# Nanobody design against the regulator McbR

The target was the HTH-type transcriptional regulator McbR from Roseovarius.

Target sequence: MNDRKTGATLPDFQPRRRMSDLDHVYSQLSRSIMMGEFVPGQKLKLKELAEVFDTSQMPVREALSRLVVSHVLEAAPRKSVTVPQVDAKRLEDLISIRIDLECKALRLVASEPNQPLADDLEAINSTMDKEAARTKPSIKNYLAINHEFHFSIYERSGNPDLTSIIEILWLRYGPLLNLLRNNSLNFAKHDHHEKIIRAVRIGNPDLGVEGLTGDLMEAAVVIKNALEP

Starting nanobody, numbered sequentially rather than by an antibody scheme: EVQLVESGGGLVQPGGSLRLSCAASGFVFRLYSMAWFRQAPGKEREFVAESKTDGSTKYGASVVGRFTMSRDDSKNTVYLQMNSLRAEDTAVYYCAAKRRRGSIFPYFYWGQGTLVTVSS

This is the structural model for those sequences.
């Protein structure tokens, strides 16, 4: 619906309340990338993806094109779309931007006490602790809970443009997370998330920035070691 | 592990009723909007119903007045009561969950689906 109160109105179009194949394919690919499920350098074939999604190749092609335009995936002319290779420079470039923008969001959220949000974050963090304590923890599940923890904060910043940019950075970071699947990942508890929760609870942005920076840098060190054993 | 497990599908005659359930685990259920979608063969996935965290519900035009969605946060479960079923309601019914507004993936978690067939 689009009303122009000073001019002309648009015709009545028939509304559509359906989830397109493009939206579905895009969201599933994005989730898998963000959870580190694609190997750096992996080729993403249209026909194979279309079969998995039970759809034609066109929505797959369009979803992949959106990811290439946002620099999440790579394409060469007349070549398959691929997951980017990763290296220490890519890690350092991305983590630098992530810290700047995610801390900006956290400062906005922790500018005043917010006990309900802190309680939600604590509940999410408890789920992460349960996953880490399992006999066979799933890195995919752990990363998904971690994503929920962080974005529960960022979505409260009041700045949806900032949240959208941060989300794209997490997509670009995803291939780096693939390196964690074959390494000894320390699932031990960290006080970083506890600092963030406390910062939100009492309204202390500096404590929040300290916790978030520590959280991101500690993860980056683990990934850097996997890049350069 | 996040799981959304649908149940209650089956074969039913036109005019009949079915109740679908979706049991959720692996995430903080009260923080999520829950939805039902359906997909008939050869068609795009169609919105059926949504139960938001604020208690409000929203229905697709093709099912309003016939379907009722409810949620039980204590059991981490949503339900879809389907009455006055028609042949056009035949589809695989999917449970979905979302949390973030304005996200590039508005429905983040999906179940495997349960088949509902309405025929004589």
């Amino acid at each position: 619906m689009n009303d122009r109160k000073t001019g002309a109105t648009l015709p009545d179009f028939q509304p559509r309340r359906r989830m397109s194949d493009l939206d579905h394919v895009y969201s599933q690919l994005s989730r898998s990338i963000m959870m580190g499920e694609f190997v750096p350098g992996q080729k993403l074939k249209l026909k194979e993806l279309a079969e998995v999604f039970d759809t034609s190749q066109m929505p797959v092609r369009e979803a992949l094109s959106r990811l290439v335009v946002s620099h999440v995936l790579e394409a060469a002319p007349r070549k398959s779309v691929t997951v980017p290779q990763v290296d220490a420079k890519r890690l350092e470039d991305l983590i630098s931007i992530r810290i700047d923008l995610e801390c900006k969001a956290l400062r906005l959220v922790a500018s005043e006490p917010n006990q309900p949000l802190a309680d939600d974050l604590e509940a999410i963090n408890s789920t992460m602790d349960k996953e880490a304590a399992r006999t066979k923890p799933s890195i995919k599940n752990y990363l998904a809970i971690n994503h929920e923890f962080h974005f529960s904060i960022y979505e409260r910043s009041g700045n949806p443009d900032l949240t959208s940019i941060i989300e794209i950075l997490w997509l670009r970071y995803g291939p780096l997370l693939n390196l964690l699947r074959n390494n000894s990942l320390n699932f031990a508890k960290h006080d970083h998330h506890e600092k963030i929760i406390r910062a939100v609870r009492i309204g202390n942005p500096d404590l929040g920035v300290e916790g978030l920076t520590g959280d991101l840098m500690e993860a980056a060190v683990v990934i850097k070691n996997a890049l350069e054993p | 592990e996040v799981q959304l497990v649908e149940s209650g599908g089956g074969l039913v005659q036109p005019g009949g009723s079915l109740r679908l359930s979706c049991a959720a685990s692996g995430f903080v259920f009260r923080l999520y909007s829950m939805a039902w979608f359906r997909q008939a063969p050869g068609k795009e996935r169609e919105f059926v119903a949504e139960s938001k965290t604020d208690g409000s519900t929203k229905y697709g035009a093709s099912v309003v007045g016939r379907f009722t969605m409810s949620r039980d946060d204590s059991k981490n479960t949503v339900y879809l009561q389907m009455n006055s079923l028609r042949a056009e309601d035949t589809a695989v019914y999917y449970c979905a969950a979302k949390r973030r507004r304005g996200s590039i993936f508005p429905y983040f978690y999906w179940g495997q689906g349960t088949l509902v067939t309405v025929s004589s």

Every structure and binding outcome described here came from computational prediction, not from measurement.

## 1. Val28Ser

Val28Ser was predicted to impair binding. In the template, initially the starting nanobody, this CDR1 valine lay against the target's helical residues Ala123 and Ile124. The mutant could not be placed reliably on the target. Serine is smaller and polar, so it was probably a poorer match for that nonpolar patch.

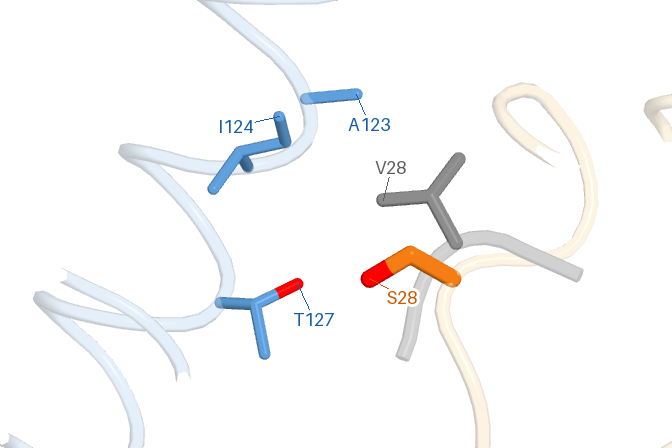
Val28Ser beside target Ala123, Ile124 and Thr127, with the old side chain in gray, the new one in orange and target residues in blue. Each close-up shows one of several predicted models, with close polar atoms joined by dashes; the description keeps to bonds found in a majority of the models.

## 2. Gly26Thr/Arg30Lys/Phe105Ala/Tyr109Phe

The combination Gly26Thr/Arg30Lys/Phe105Ala/Tyr109Phe was predicted to impair binding, and its position on the target was uncertain. The binder's Arg30 had formed a salt bridge with target Asp120, and Phe105 in CDR3 had rested on target Ser30, Met34 and Glu167. Gly26 and Tyr109 had only grazed the surface. Removing the phenylalanine ring was a plausible cause, but no mutation was tested separately.

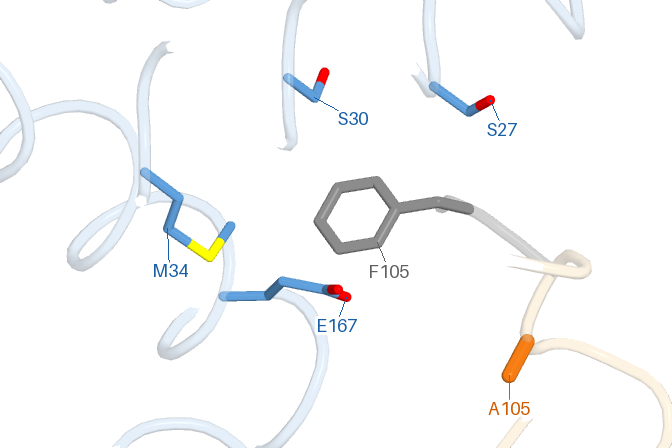
Phe105Ala near target Ser27, Ser30, Met34 and Glu167, with the mutant laid onto the template's pose.

## 3. Gly26Phe/Leu31Met/Arg100Ser/Tyr107His

Predicted binding was impaired by Gly26Phe/Leu31Met/Arg100Ser/Tyr107His, which gave no dependable complex. The binder's Leu31 had sat against target Asp120 and Ile124. Arg100 had lain along target Phe151 and Glu155 and paired with Glu167, roles for which serine lacks both length and charge. Gly26 and Tyr107 had made only marginal contact. Any of the four mutations could have contributed.

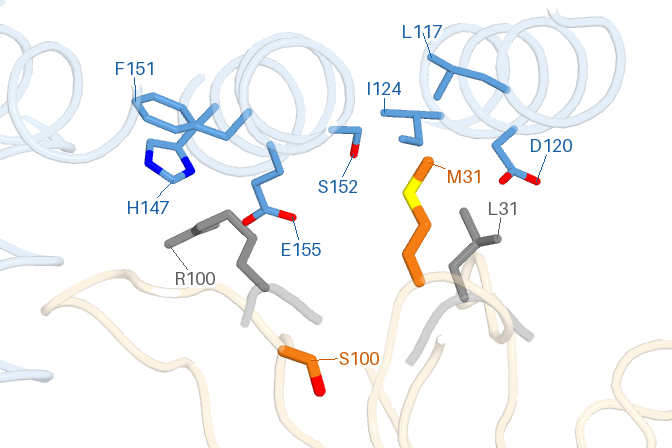
Leu31Met and Arg100Ser with target Leu117, Asp120, Ile124, His147, Phe151, Ser152 and Glu155.

## 4. Tyr32Val

Tyr32Val in CDR1 was also predicted to impair binding. The tyrosine had both hydrogen-bonded to target Glu148 and packed against it. Valine has a short side chain with no hydrogen-bonding group, which may explain why the mutant had no well-defined binding mode.

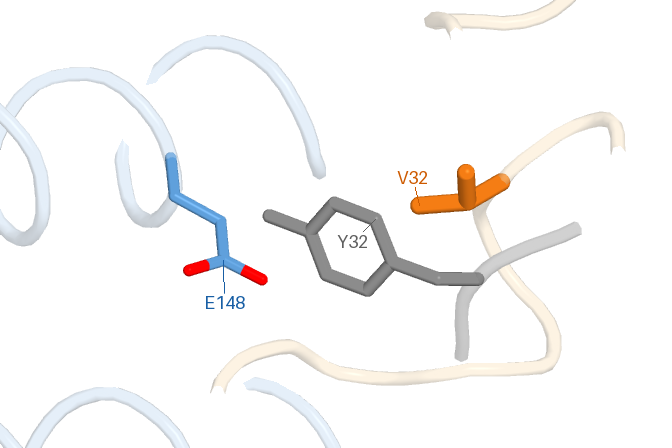
Tyr32Val next to target Glu148.

## 5. Gly26Lys

With Gly26Lys alone, the prediction was for impaired binding, and the placement of the nanobody became unreliable. This CDR1 glycine had merely brushed target Thr127, so the contacts did not explain the result.

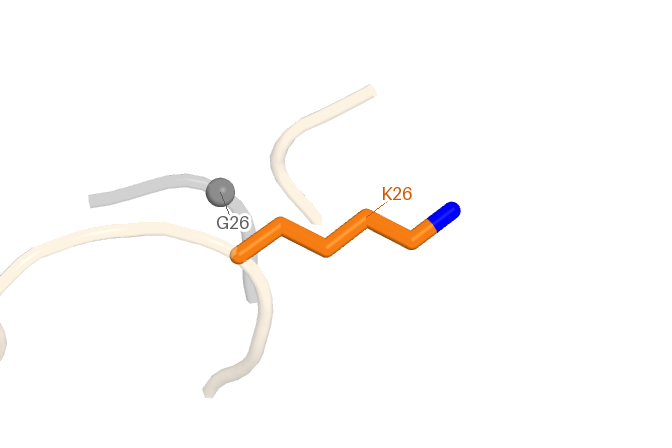
Gly26Lys, with no target residue close enough to be drawn.

## 6. Arg99Lys

Arg99Lys was predicted to impair binding. The CDR3 arginine had formed a salt bridge with target Glu155, while lying near the like charge of target Arg156. Lysine kept the positive charge, yet no convincing complex emerged. Charge alone was apparently insufficient, perhaps because arginine reaches farther and can donate hydrogen bonds in more directions.

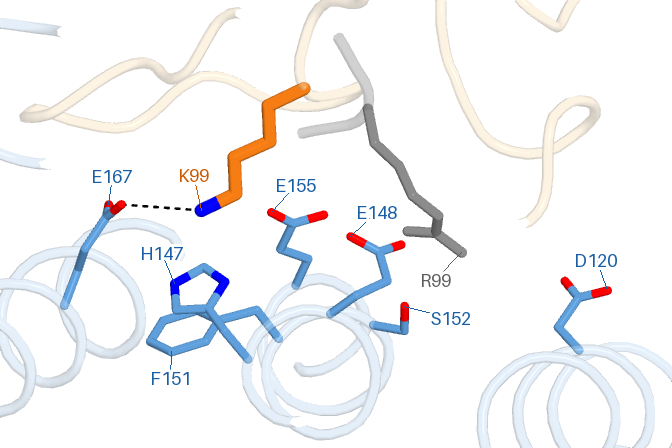
Arg99Lys among target Asp120, His147, Glu148, Phe151, Ser152, Glu155 and Glu167.

## 7. Val28Ile

The mutation Val28Ile was predicted to impair binding and left the docking uncertain. Isoleucine kept the nonpolar, branched character of the valine that had contacted target Ala123 and Ile124, adding just one carbon. Together with the serine result, this suggested that the patch was sensitive to size and shape as well as polarity.

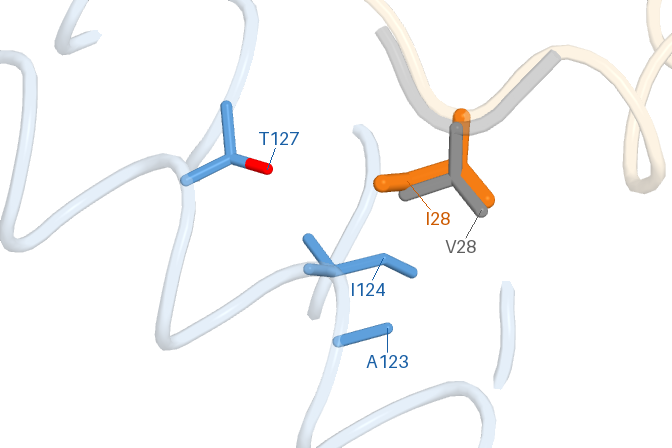
Val28Ile beside target Ala123, Ile124 and Thr127.

## 8. Tyr32Ser

Tyr32Ser impaired predicted binding, and the mutant settled into no clear position. Serine retained a hydroxyl, but held it much closer to the backbone than the tyrosine that had bonded to target Glu148. The serine and valine mutants both suggested that this contact needed the reach and packing surface of the ring.

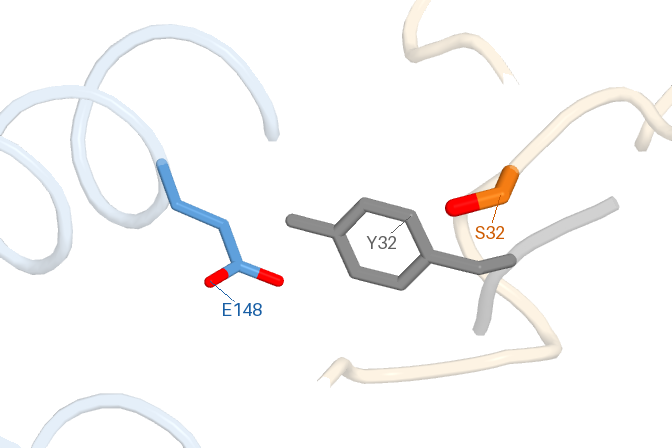
Tyr32Ser next to target Glu148.

## 9. Pro106Leu

Pro106Leu was predicted to improve binding, and this mutant became the template. The CDR3 proline had made no consistent contact, and the leucine only skimmed target Ser27 and Arg31. However, the nanobody shifted on the target. Binder Arg99 lost its salt bridge with target Glu155, while binder Arg101 gained one and also packed against that glutamate. The backbone of binder Gly102 formed a hydrogen bond to Glu155 too.

The benefit was therefore probably indirect. Proline restricts the backbone, and replacing it may have let CDR3 settle differently.

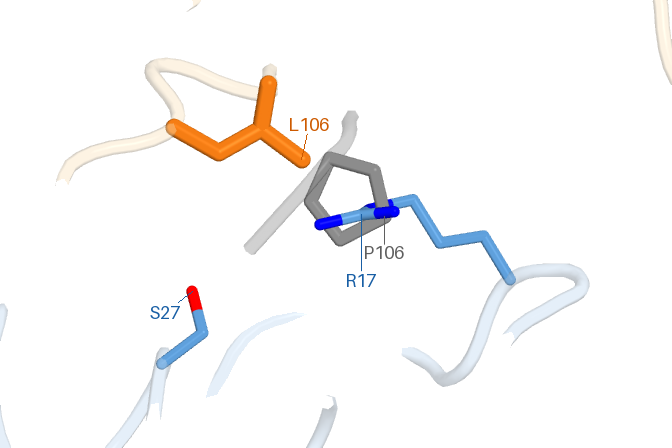
Pro106Leu near target Arg17 and Ser27, with the old binder laid onto the new pose.

## 10. Tyr107Lys

Tyr107Lys was predicted to impair binding severely. In the shifted template, this CDR3 tyrosine packed against target His147 and Glu148, hydrogen-bonding to His147 and to the backbone of Glu148. The lysine mutant had no trustworthy placement. Although its charge might have complemented the glutamate, a flexible chain probably could not replace a flat ring that combined packing with hydrogen bonding.

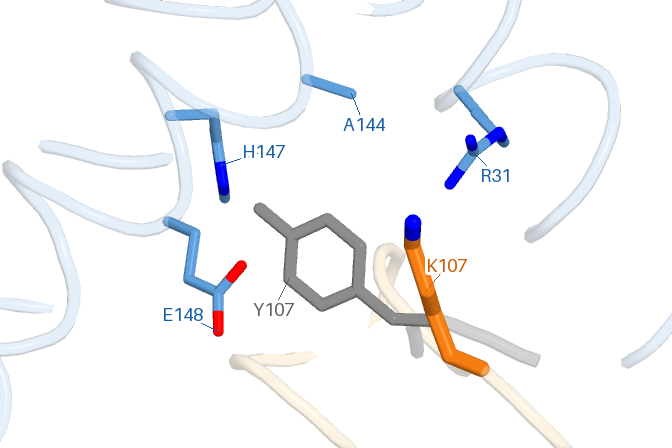
Tyr107Lys with target Arg31, Ala144, His147 and Glu148.

## 11. Arg99Tyr/Gly102Arg/Ile104Val/Phe108Leu

The CDR3 mutations Arg99Tyr/Gly102Arg/Ile104Val/Phe108Leu were together predicted to impair binding greatly, leaving the complex ill-defined. In the template, Arg99 now packed against target Glu148, formed a salt bridge with it and hydrogen-bonded to Ser152. The backbone of Gly102 bonded to target Glu155. Ile104 lay against target Tyr26, Glu167 and Leu171, with a backbone hydrogen bond to Glu167, whereas Phe108 made only glancing contact with target Arg31.

The mutant removed a paired charge, added bulk at a glycine and shortened a packing side chain. These effects could not be separated.

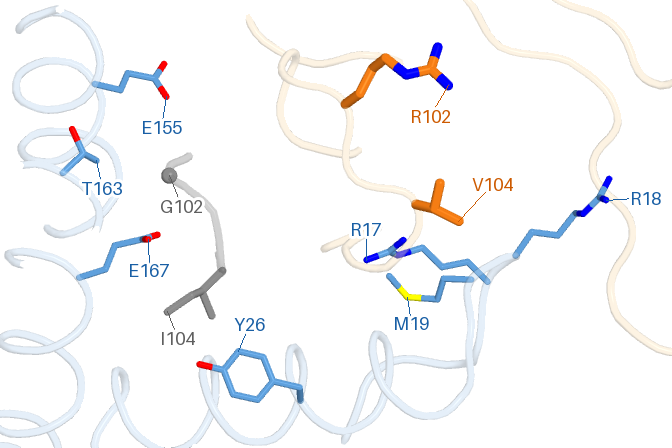
Ile104Val and Gly102Arg with target Arg17, Arg18, Met19, Tyr26, Glu155, Thr163 and Glu167, with the mutant laid onto the template's pose.

## 12. Arg101Leu

For Arg101Leu, the prediction was a large improvement in binding, and the mutation was carried forward in the template. The CDR3 arginine had packed against target Phe151 and Glu155 and formed a salt bridge with Glu155. Leucine gave up that bridge, stayed on Phe151 and gained contact with target Glu148.

A compact hydrophobic side chain probably suited the phenylalanine ring and the aliphatic part of Glu148 better. Surface salt bridges compete with water, so exchanging one for good nonpolar packing can be favorable.

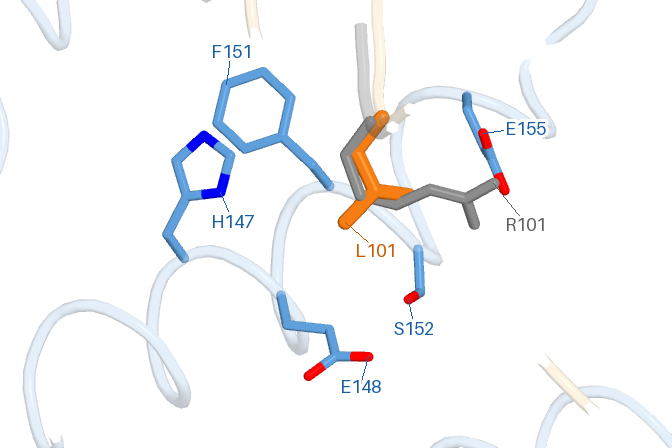
Arg101Leu among target His147, Glu148, Phe151, Ser152 and Glu155.

## 13. Gly26Asn/Ser103Arg/Phe105Tyr/Tyr107His

Gly26Asn/Ser103Arg/Phe105Tyr/Tyr107His was predicted to improve binding, and all four mutations entered the template. Asn26, like the glycine, scarcely reached target Thr127. Arg103 kept the backbone hydrogen bond to target Glu167, but exchanged the serine's side-chain bond to that residue for one to Ser164. Tyr105 retained the phenylalanine's packing on target Arg31, Met34 and His147, leaving Ser30 and reaching Met35.

His107 preserved the tyrosine's packing on target Ala144, His147 and Glu148 and its hydrogen bond to His147, but lost the bonds to the backbone of Ala144 and Glu148. Keeping rings at 105 and 107 probably conserved the fit, though no single mutation could be credited with the gain. Tyr107His had also appeared in mutant 3, with different partners and a different template.

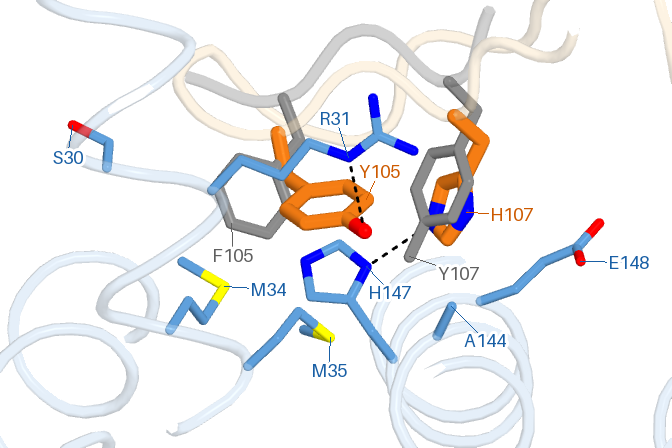
Phe105Tyr and Tyr107His with target Ser30, Arg31, Met34, Met35, Ala144, His147 and Glu148.

## 14. Arg99Gly

Arg99Gly was predicted to impair binding sharply, and no credible docking was found. Glycine could provide neither the arginine's salt bridge with target Glu148 nor its hydrogen bond to Ser152, and may also have loosened CDR3. Because this mutation was made alone, it supported a central role for Arg99, in line with the lysine mutant in the earlier pose.

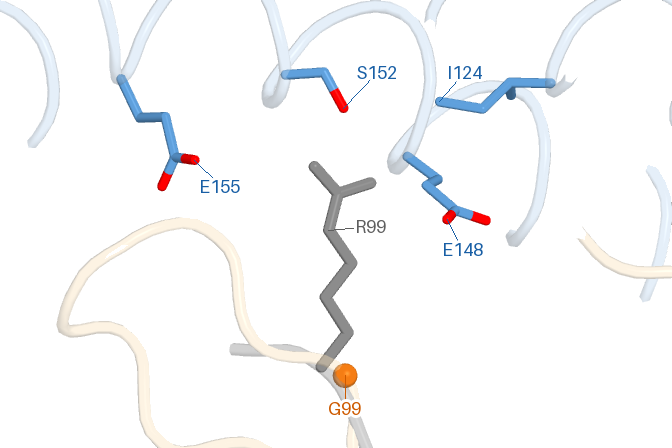
Arg99Gly near target Ile124, Glu148, Ser152 and Glu155, with the mutant laid onto the template's pose.

## 15. Val28Gln

Val28Gln was predicted to impair binding, so the template was retained. Glutamine still packed against target Ala123 and Ile124, and it added hydrogen bonds to Thr127 and the backbone of Ala123. These bonds may not have repaid the cost of desolvating an amide and immobilizing a longer side chain. As with serine and isoleucine, the replacement seemed to fit the patch less well than valine.

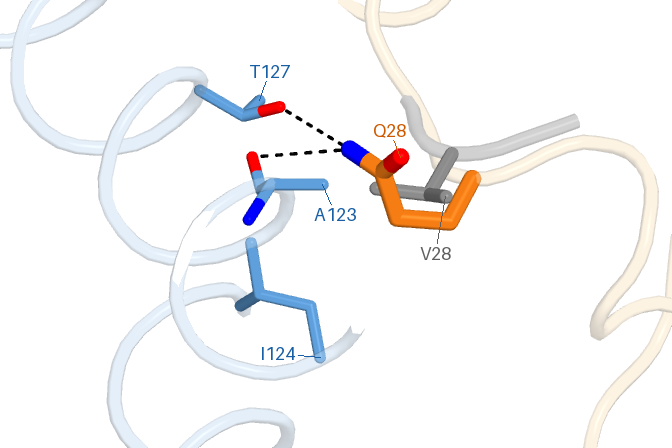
Val28Gln beside target Ala123, Ile124 and Thr127.

## The best design

Mutant 13 was the best design overall, carrying Gly26Asn/Arg101Leu/Ser103Arg/Phe105Tyr/Pro106Leu/Tyr107His relative to the start. Its predicted binding was greatly improved, and its interface was modelled with confidence.

Final sequence: EVQLVESGGGLVQPGGSLRLSCAASNFVFRLYSMAWFRQAPGKEREFVAESKTDGSTKYGASVVGRFTMSRDDSKNTVYLQMNSLRAEDTAVYYCAAKRRLGRIYLHFYWGQGTLVTVSS

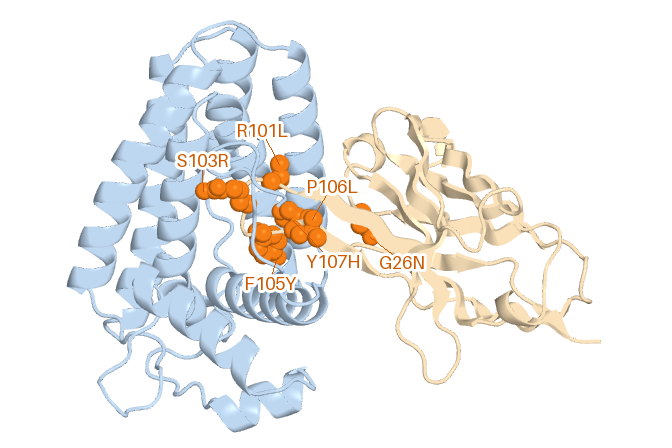
The whole final complex, with the target in pale blue, the binder in pale orange and the side chains that differ from the start as orange spheres.

## What the predictions favored against McbR

The predictions favored a largely helical site on the target, with CDR3 gathered around His147, Glu148 and Phe151. Binder position 99 called for arginine, pairing with Glu148 and bonding to Ser152. Position 101 preferred hydrophobic leucine against Phe151, and position 107 suited a hydrogen-bonding ring against His147. Leucine was favored over proline at 106, probably for its effect on the loop.

The best design also placed an aromatic residue at 105 on target Met34 and Met35, isoleucine at 104 on Leu171, and arginine at 103 by Ser164, with backbone bonds from 103 and 104 to Glu167. These positions were only mutated in groups, so their preferences were less certain.

In CDR1, the predictions favored compact, nonpolar Val28 on target Ala123 and Ile124, and the long aromatic Tyr32 reaching Glu148. Binder Arg30 and Leu31 completed that side at target Asp120 and Ile124, although neither was tested alone.

The changes to avoid were replacing Val28 or Arg99, even conservatively, shortening Tyr32, and placing lysine at 26 or 107. Polar contacts were no guarantee of better predicted binding: giving up a salt bridge at 101 accompanied a large gain, whereas adding hydrogen bonds at 28 accompanied a loss.